# Loop and helix contacts of a minibinder on the reductase MsrA

The target is peptide methionine sulfoxide reductase MsrA from *Candidatus* Pelagibacterales, an enzyme that returns oxidised methionine to its reduced form. The binder is a 63-residue minibinder.

Target sequence: MRIFFYLFLFISLHPKAYSNIQSVYFAGGCFWCVEEVFEKTTGVVNVESGYSGGDKKNPTYMEVVTGNTGHIEATKIDFDPEIIDTNQLVKTLFLNIDPFDNEGQFCDKGYSYRSAIFSNDQELINQAKELIQKIEKNHNEKVQLMILPFKNFYLAEDYHQDYYKKNPIRYNYYKYSCGREKRINQIKLNLK

Starting binder sequence: SKEERERRIKQLMRMADELLRREAREQGQPPPPFPAHPRPGPPQNKEVDEVLKVLLTMIMALQ

This is the structural model for those sequences.
Amino acid sequence: MRIFFYLFLFISLHPKAYSNIQSVYFAGGCFWCVEEVFEKTTGVVNVESGYSGGDKKNPTYMEVVTGNTGHIEATKIDFDPEIIDTNQLVKTLFLNIDPFDNEGQFCDKGYSYRSAIFSNDQELINQAKELIQKIEKNHNEKVQLMILPFKNFYLAEDYHQDYYKKNPIRYNYYKYSCGREKRINQIKLNLK
Amino acid sequence: SKEERERRIKQLMRMADELLRREAREQGQPPPPFPAHPRPGPPQNKEVDEVLKVLLTMIMALQ
């Protein structure tokens, strides 16, 4: 009887493994695709699609896509630092974008689709800059991902959240026809 | 041949894009950009989704 009591008590005392969740704010083109990447990343506990970089409060998708708000499609990525660190998250971002594109990302053109890291954390900024230098050396091409100060993050419309789960047929056709995976495979990004 | 498969894939993609453009017109929406990037809007047509699923399945089989 005492052994069963210890096992029950032990199991019920471990429901809070994530008391110290942290966040980063990444842009890598269409946030449907970036959301899928990070929701499938071990150590990431939540991803929200939204807008960052501009001054307009609570922008709509249609306002952002004009390119006139200064906002970029971004994701808020909540992670457990006991499982994954910011250096690994930055590497994951670069491996899932075209880091050399200054016009957007893949089939999506315009400022609101550019790649970026929004941060005021000097350690994260330094990790990104160090990786940029390595990529530029390895590929002999300028990295166009922007490192910008973080000001605000505005949640995108509910329609956009978890789009890859809610609309798998439309999402997979879009992702295929956009050529995202094909271009990533052509780049063969070297982080070593 | 790889070239023949790529040509057939492009044909299937054109069919999918035309299907989605027709749906947008019927819903009173502007045509989607190519490749079709869906926008927030009215509920999606289930019949269009069934046809799109067939086209996507054929595309994946040719890769």

## The site

The target surface was largely aromatic. Its helices supplied W32, Y61, Y159, Y163, Y173, Y174 and Y176, together with the positively charged R170, while its loops supplied C107, D108 and Y113. The binder covered this surface with two helices and a proline-rich loop between them. Helix 1 ran along the target's Y173 and Y176, the loop lay over W32, Y159 and Y174, and helix 2 sat against I169, R170, N172, Y173 and Y176. All structures and effects described here were computed from models and interface scores; none was measured by experiment.

Each step tested one or two swaps against the parent sequence, the best design up to that point.

## The helical face over Y173

The first step combined M13L on helix 1 with L52Y on helix 2. M13 made a backbone hydrogen bond to the target's Y173 and packed against Y176 and S177; L52 packed against I169, R170 and Y173. The pair was predicted to be severely damaging, and the parent sequence was kept. The model gave no reliable placement for either new side chain, so the contacts cannot apportion the loss.

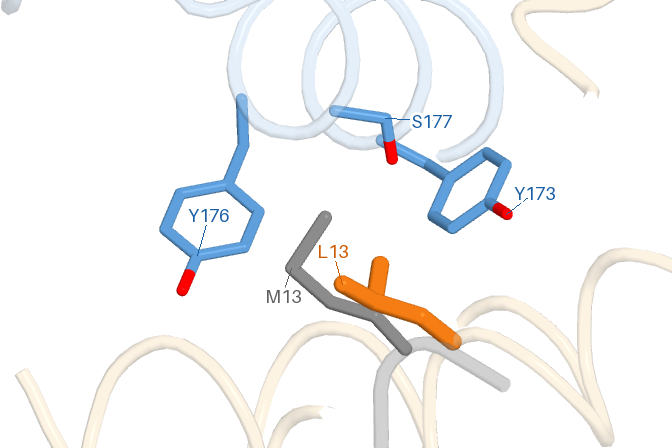
Close-up of M13L, with the old side chain in gray, the new one in orange and the target's Y173, Y176 and S177 in blue. The close-ups each come from a single predicted structure, whose polar contacts are dashed; the text counts only contacts that most of the models share.

A16L and P38M came next. A16, on helix 1, touched the target's Y173, and P38, in the loop, rested on W32, Y163 and Y174. A large predicted loss followed, and neither swap was carried forward. No dependable pose was obtained; one possibility is that the longer side chains were too bulky for these places.

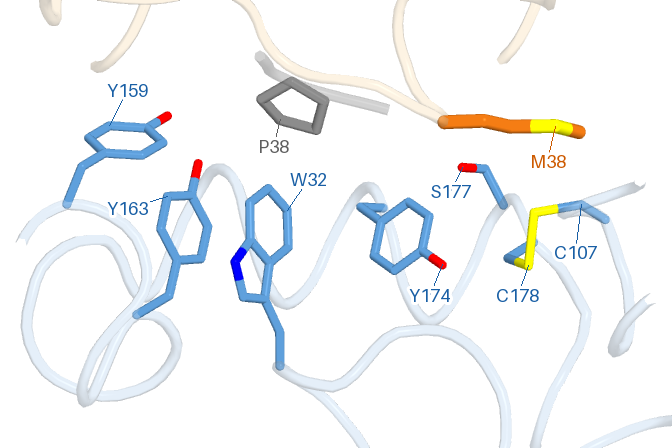
Close-up of P38M laid onto the earlier design's pose, with the target's W32, Y159, Y163 and Y174 among the residues drawn.

A16L was then paired with K53N, on helix 2, where K53 lay against the target's I169. Binding was again predicted to diminish greatly, and the parent sequence stood. The pose was too uncertain to read. Added bulk at position 16 may have contributed, but the shorter, polar N53 could have done so too.

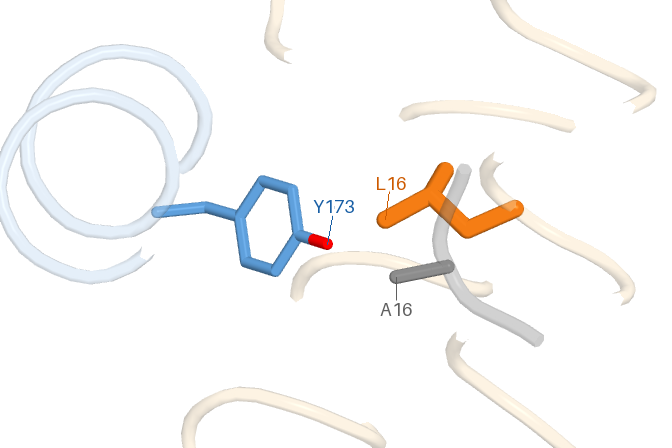
Close-up of A16L beside the target's Y173.

L52F was tried alone, replacing the leucine that packed against the target's I169, R170 and Y173. It was expected to be a weaker binder, and L52 was retained. F52 still met R170 and Y173 but lost I169, while M13, D17 and L20 each gave up a contact with Y176 or Y173. The larger ring probably fitted this position less well.

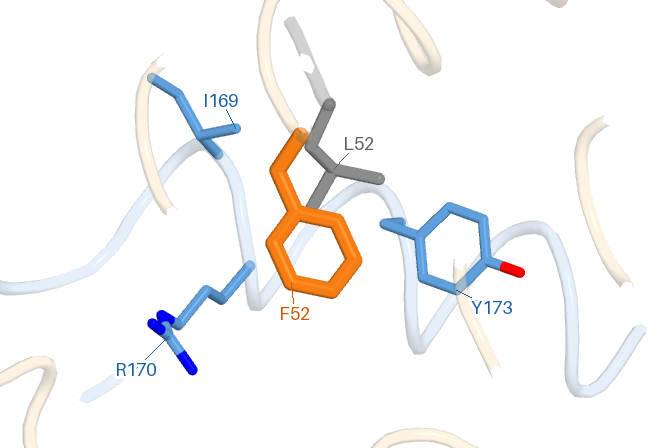
Close-up of L52F with the target's I169, R170 and Y173.

## The proline-rich loop and its flanking helices

One step joined I9L, near the start of helix 1, to P38L in the loop. I9 packed against the target's Y176, and P38 against W32, Y163 and Y174. Predicted affinity decreased, leaving the parent sequence in place. The binder shifted in the model, and neither leucine held a steady contact. R39 gained salt bridges with E73 and D108, which evidently did not compensate.

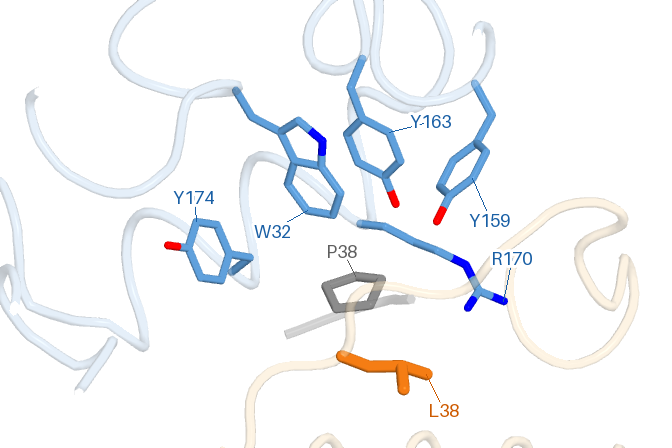
Close-up of P38L with the target's W32, Y159, Y163, R170 and Y174.

H37R and L56K were made together. H37 packed against the target's W32 and Y174 from the loop; L56 packed against N172 and Y173 from helix 2. The outcome was a large predicted loss, so both swaps were dropped. Yet R37 formed salt bridges with E73 and D108 and a hydrogen bond to Y61, and K56 still touched N172, Y173 and Y176. Contacts from I9 and M13 disappeared. A charge placed among aromatic residues at position 56 may have been costly, though the pair does not isolate it.

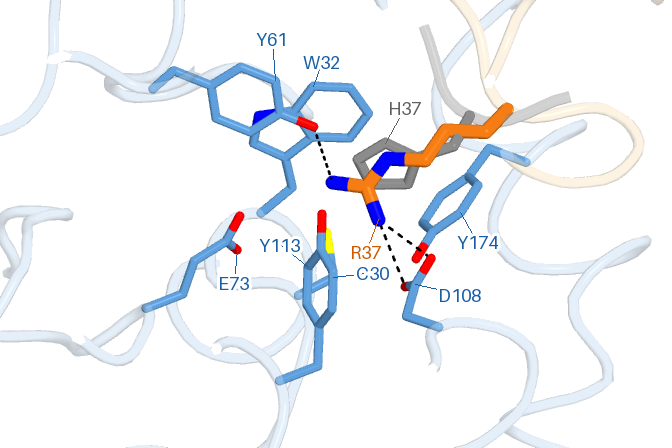
Close-up of H37R with the target's W32, Y61, E73, D108, Y113 and Y174 among the residues drawn.

Q44D altered the end of the loop, where Q44 hydrogen-bonded to the target's Y163 and packed against R170. Its partner, M60Q, replaced a helix 2 methionine resting on Y176. Together they were predicted to be damaging, and the parent sequence was unchanged. Neither new residue kept a steady contact, and L52 lost R170 and Y173. The shorter D44 and the more polar Q60 are both plausible contributors.

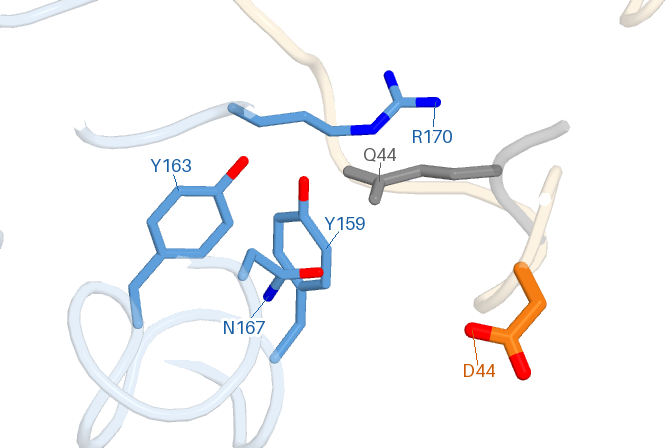
Close-up of Q44D with the target's Y159, Y163, N167 and R170.

## Around R170 and the end of helix 2

D49R and I59N both fell on helix 2. D49 formed a salt bridge with the target's R170, and I59 packed against Y176. This double swap brought a large predicted loss and was set aside. Although no trustworthy pose emerged, R49 would have put a positive charge where a negative one had faced R170, a likely source of repulsion.

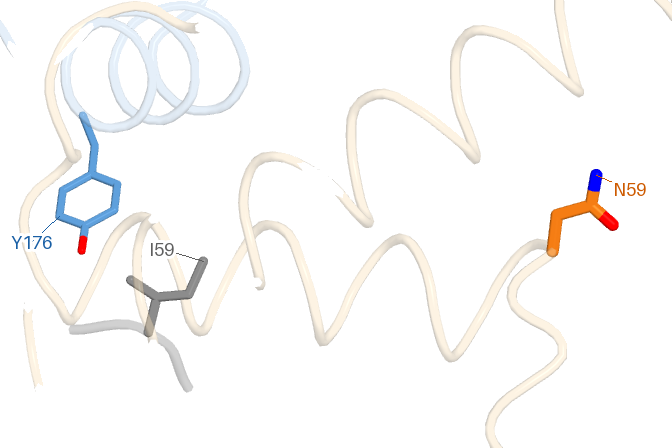
Close-up of I59N laid onto the earlier design's pose, beside the target's Y176.

A16I was combined with M60L, altering residues that touched the target's Y173 and Y176 respectively. The pair was expected to be a weaker binder, and A16 and M60 stayed. I16 still packed against Y173, but L60 had no steady contact, and D17 lost its hydrogen bond to Y173. The larger I16 may have disturbed that neighbour; the effect of M60L remains tangled with it.

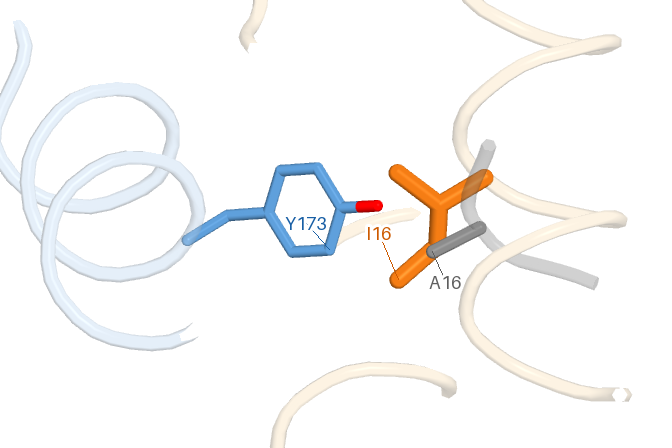
Close-up of A16I beside the target's Y173.

D49V removed the charge from position 49 by itself, ending the possibility of a salt bridge to the target's R170. Binding was predicted to fall sharply, and D49 was kept. The pose was unreliable, but loss of the opposite charge offers a simple explanation.

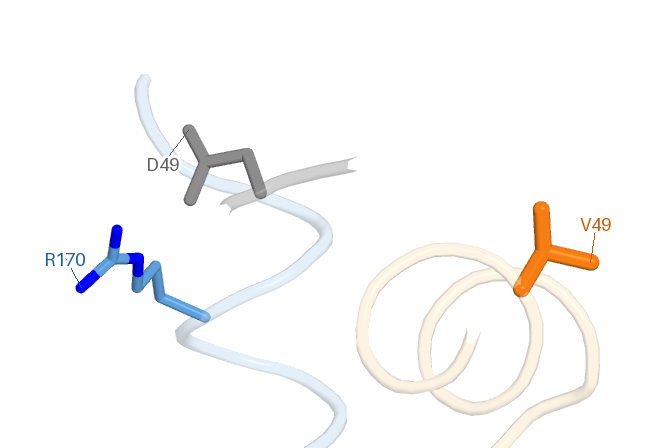
Close-up of D49V laid onto the earlier design's pose, beside the target's R170.

## The loop near C107 and D108

H37K was introduced with P42L. H37 packed against the target's W32 and Y174, whereas P42 had no steady contact. The result was a predicted gain, and both swaps entered the parent sequence. K37 kept W32 and Y174 while adding a salt bridge with D108 and a hydrogen bond to Y113; L42 remained without a contact. The charge pairing with D108 probably helped, although P42L was not tested separately.

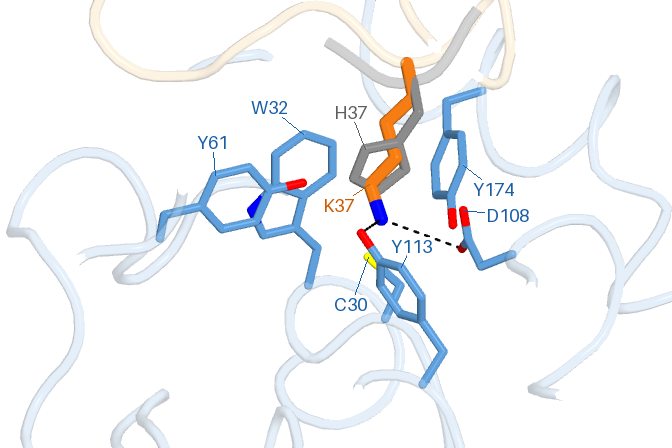
Close-up of H37K with the target's W32, D108, Y113 and Y174 among the residues drawn.

F34L, also in the loop, replaced a phenylalanine that packed against the target's C107, Y174, S177 and C178. It was predicted to be tolerated, with essentially no change, and F34 was retained. L34 had no steady contact, so the visible loss of packing does not explain the neutral result.

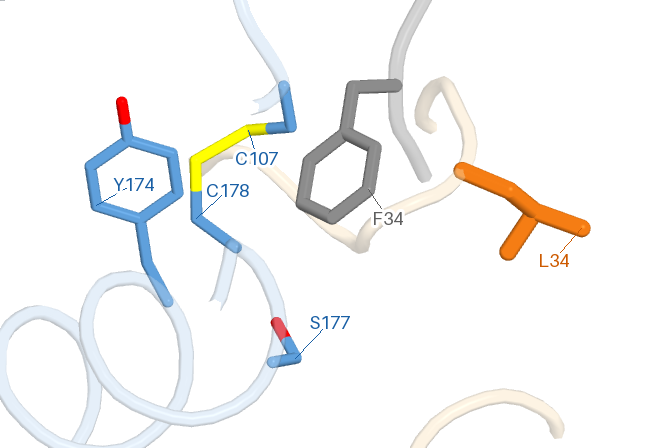
Close-up of F34L with the target's C107, Y174, S177 and C178.

M13R and A36G came as a pair. M13 made its backbone hydrogen bond to the target's Y173 and packed against Y176 and S177; A36, in the loop, touched Y173. The combination was predicted to boost binding and became the new parent sequence. R13 kept the backbone bond and the Y176 contact, and its side chain added hydrogen bonds to S177, including one to that residue's backbone. G36 made only slight contact. The polar reach of R13 is the likelier benefit, but the two swaps were not separated.

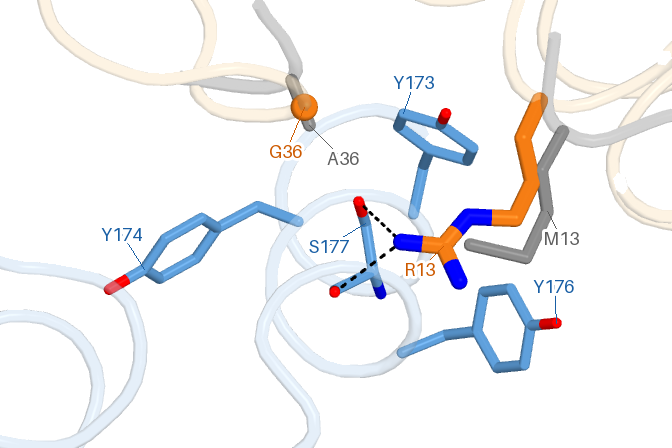
Close-up of M13R and A36G with the target's Y173, Y174, Y176 and S177.

## Loop prolines and the R170 salt bridge

P38A and D49Q were joined in one step. P38 now packed against the target's W32, R170 and Y174, while D49 held its salt bridge with R170. A large predicted loss resulted, and neither change was adopted. The pose could not be trusted, but Q49 lacks the negative charge needed to pair with R170, and A38 offers less surface for packing.

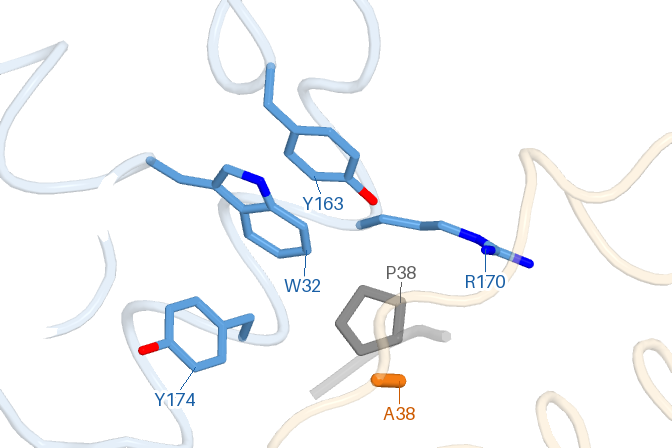
Close-up of P38A with the target's W32, Y163, R170 and Y174.

L20Y on helix 1 accompanied P40Q in the loop. L20 packed against the target's Y173; P40 touched W32, Y61, Y159 and H160. The pair was predicted to be highly damaging, so the parent sequence survived. Y20 met both R170 and Y173, but Q40 retained only Y159, and R13 lost two of its hydrogen bonds. Reduced packing by the polar Q40 is one likely cause.

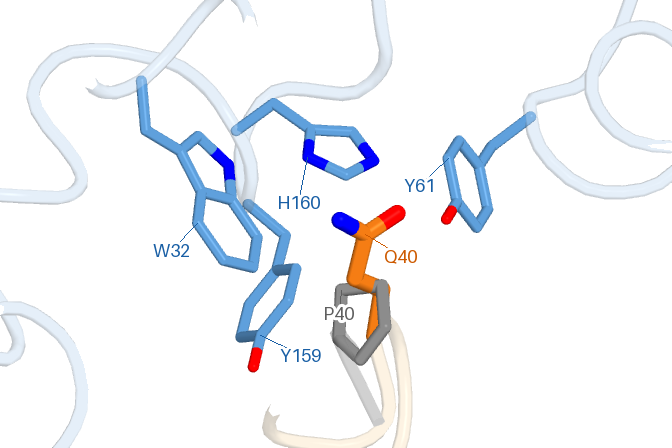
Close-up of P40Q with the target's W32, Y61, Y159 and H160.

F34L was repeated in the newer parent sequence, where F34 packed against the target's D108, K109 and Y113. Predicted affinity was again practically unchanged, and F34 stayed. L34 turned to C107 instead. The ring appeared to have no decisive role here.

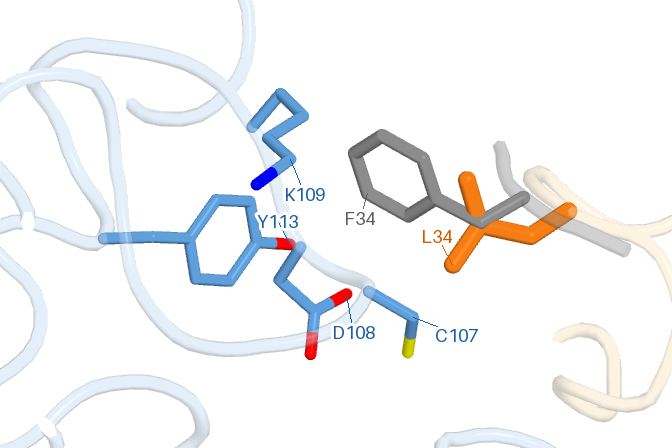
Close-up of F34L with the target's C107, D108, K109 and Y113.

## Leucines of helix 2

G41T and L52F were tested together. G41 only grazed the target's Y159, while L52 packed against I169, R170 and Y173. A large predicted loss followed, and both were rejected. T41 packed against Y159, but F52 kept only Y173, and R13 and L20 each lost packing. The poorer fit of phenylalanine at position 52 probably contributed, as its single swap had also been unfavourable.

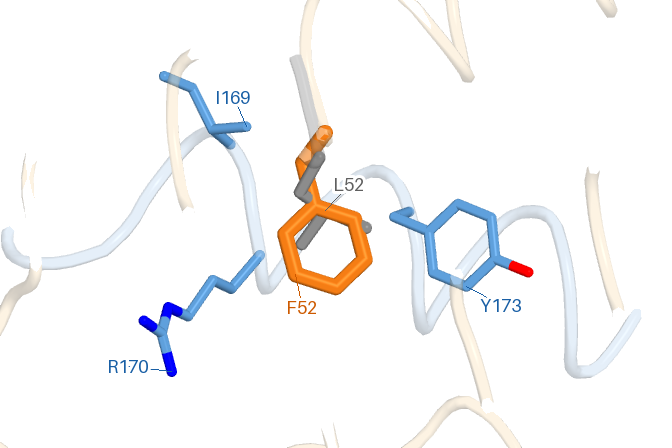
Close-up of L52F with the target's I169, R170 and Y173.

L56F was made alone, one turn further along helix 2, replacing a leucine against the target's N172, Y173 and Y176. It was predicted to be advantageous and was carried forward. F56 kept all three contacts, and F34 moved from D108, K109 and Y113 to C107, S177 and C178. The larger aromatic surface probably suited the neighbouring tyrosines.

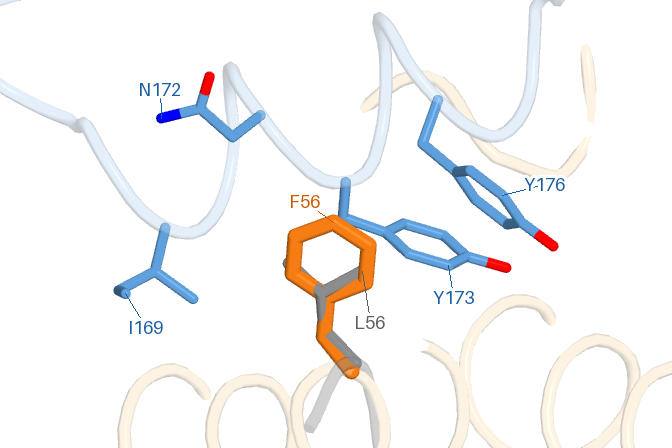
Close-up of L56F with the target's I169, N172, Y173 and Y176.

The best design overall was therefore the one carrying M13R, A36G, H37K, P42L and L56F, with a large predicted gain over the starting sequence.

Final binder sequence: SKEERERRIKQLRRMADELLRREAREQGQPPPPFPGKPRPGLPQNKEVDEVLKVLFTMIMALQ

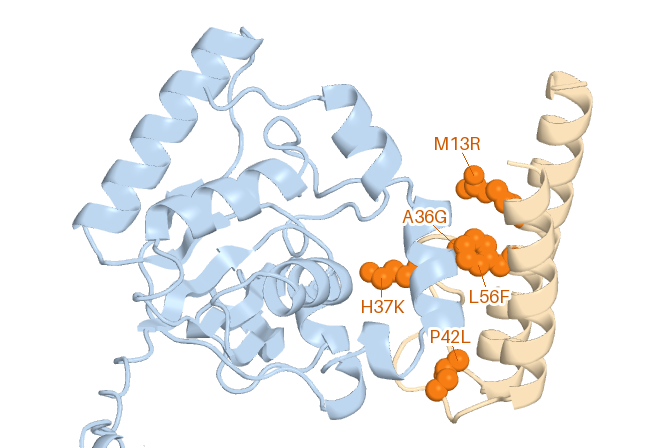
The whole final complex, with the target in pale blue, the binder in pale orange and the side chains that differ from the start as orange spheres.

## What this target wants from a binder

The predictions favor a negative charge at position 49, facing the target's R170: arginine, valine and glutamine all accompanied large losses, and valine did so alone. E23 made a salt bridge with the same arginine but was never varied.

On helix 2, they favor leucine at position 52 and phenylalanine at position 56. Aromatic residues are therefore not interchangeable between these neighbours. Lysine at 56 is best avoided, though it was tested only alongside H37R.

Near D108, lysine at position 37 looks favorable. Arginine reached the same acidic residue in a losing pair, so that contact alone does not ensure a gain. On helix 1, arginine at 13 appears useful for its hydrogen bonds to S177, with the caveat that A36G came with it.

Small alanine at 16 and proline at 38 are the safer choices, since every replacement tried belonged to a losing pair. The same caution applies to proline at 40 and methionine at 60. Position 34 is more permissive: phenylalanine and leucine were predicted to perform about equally.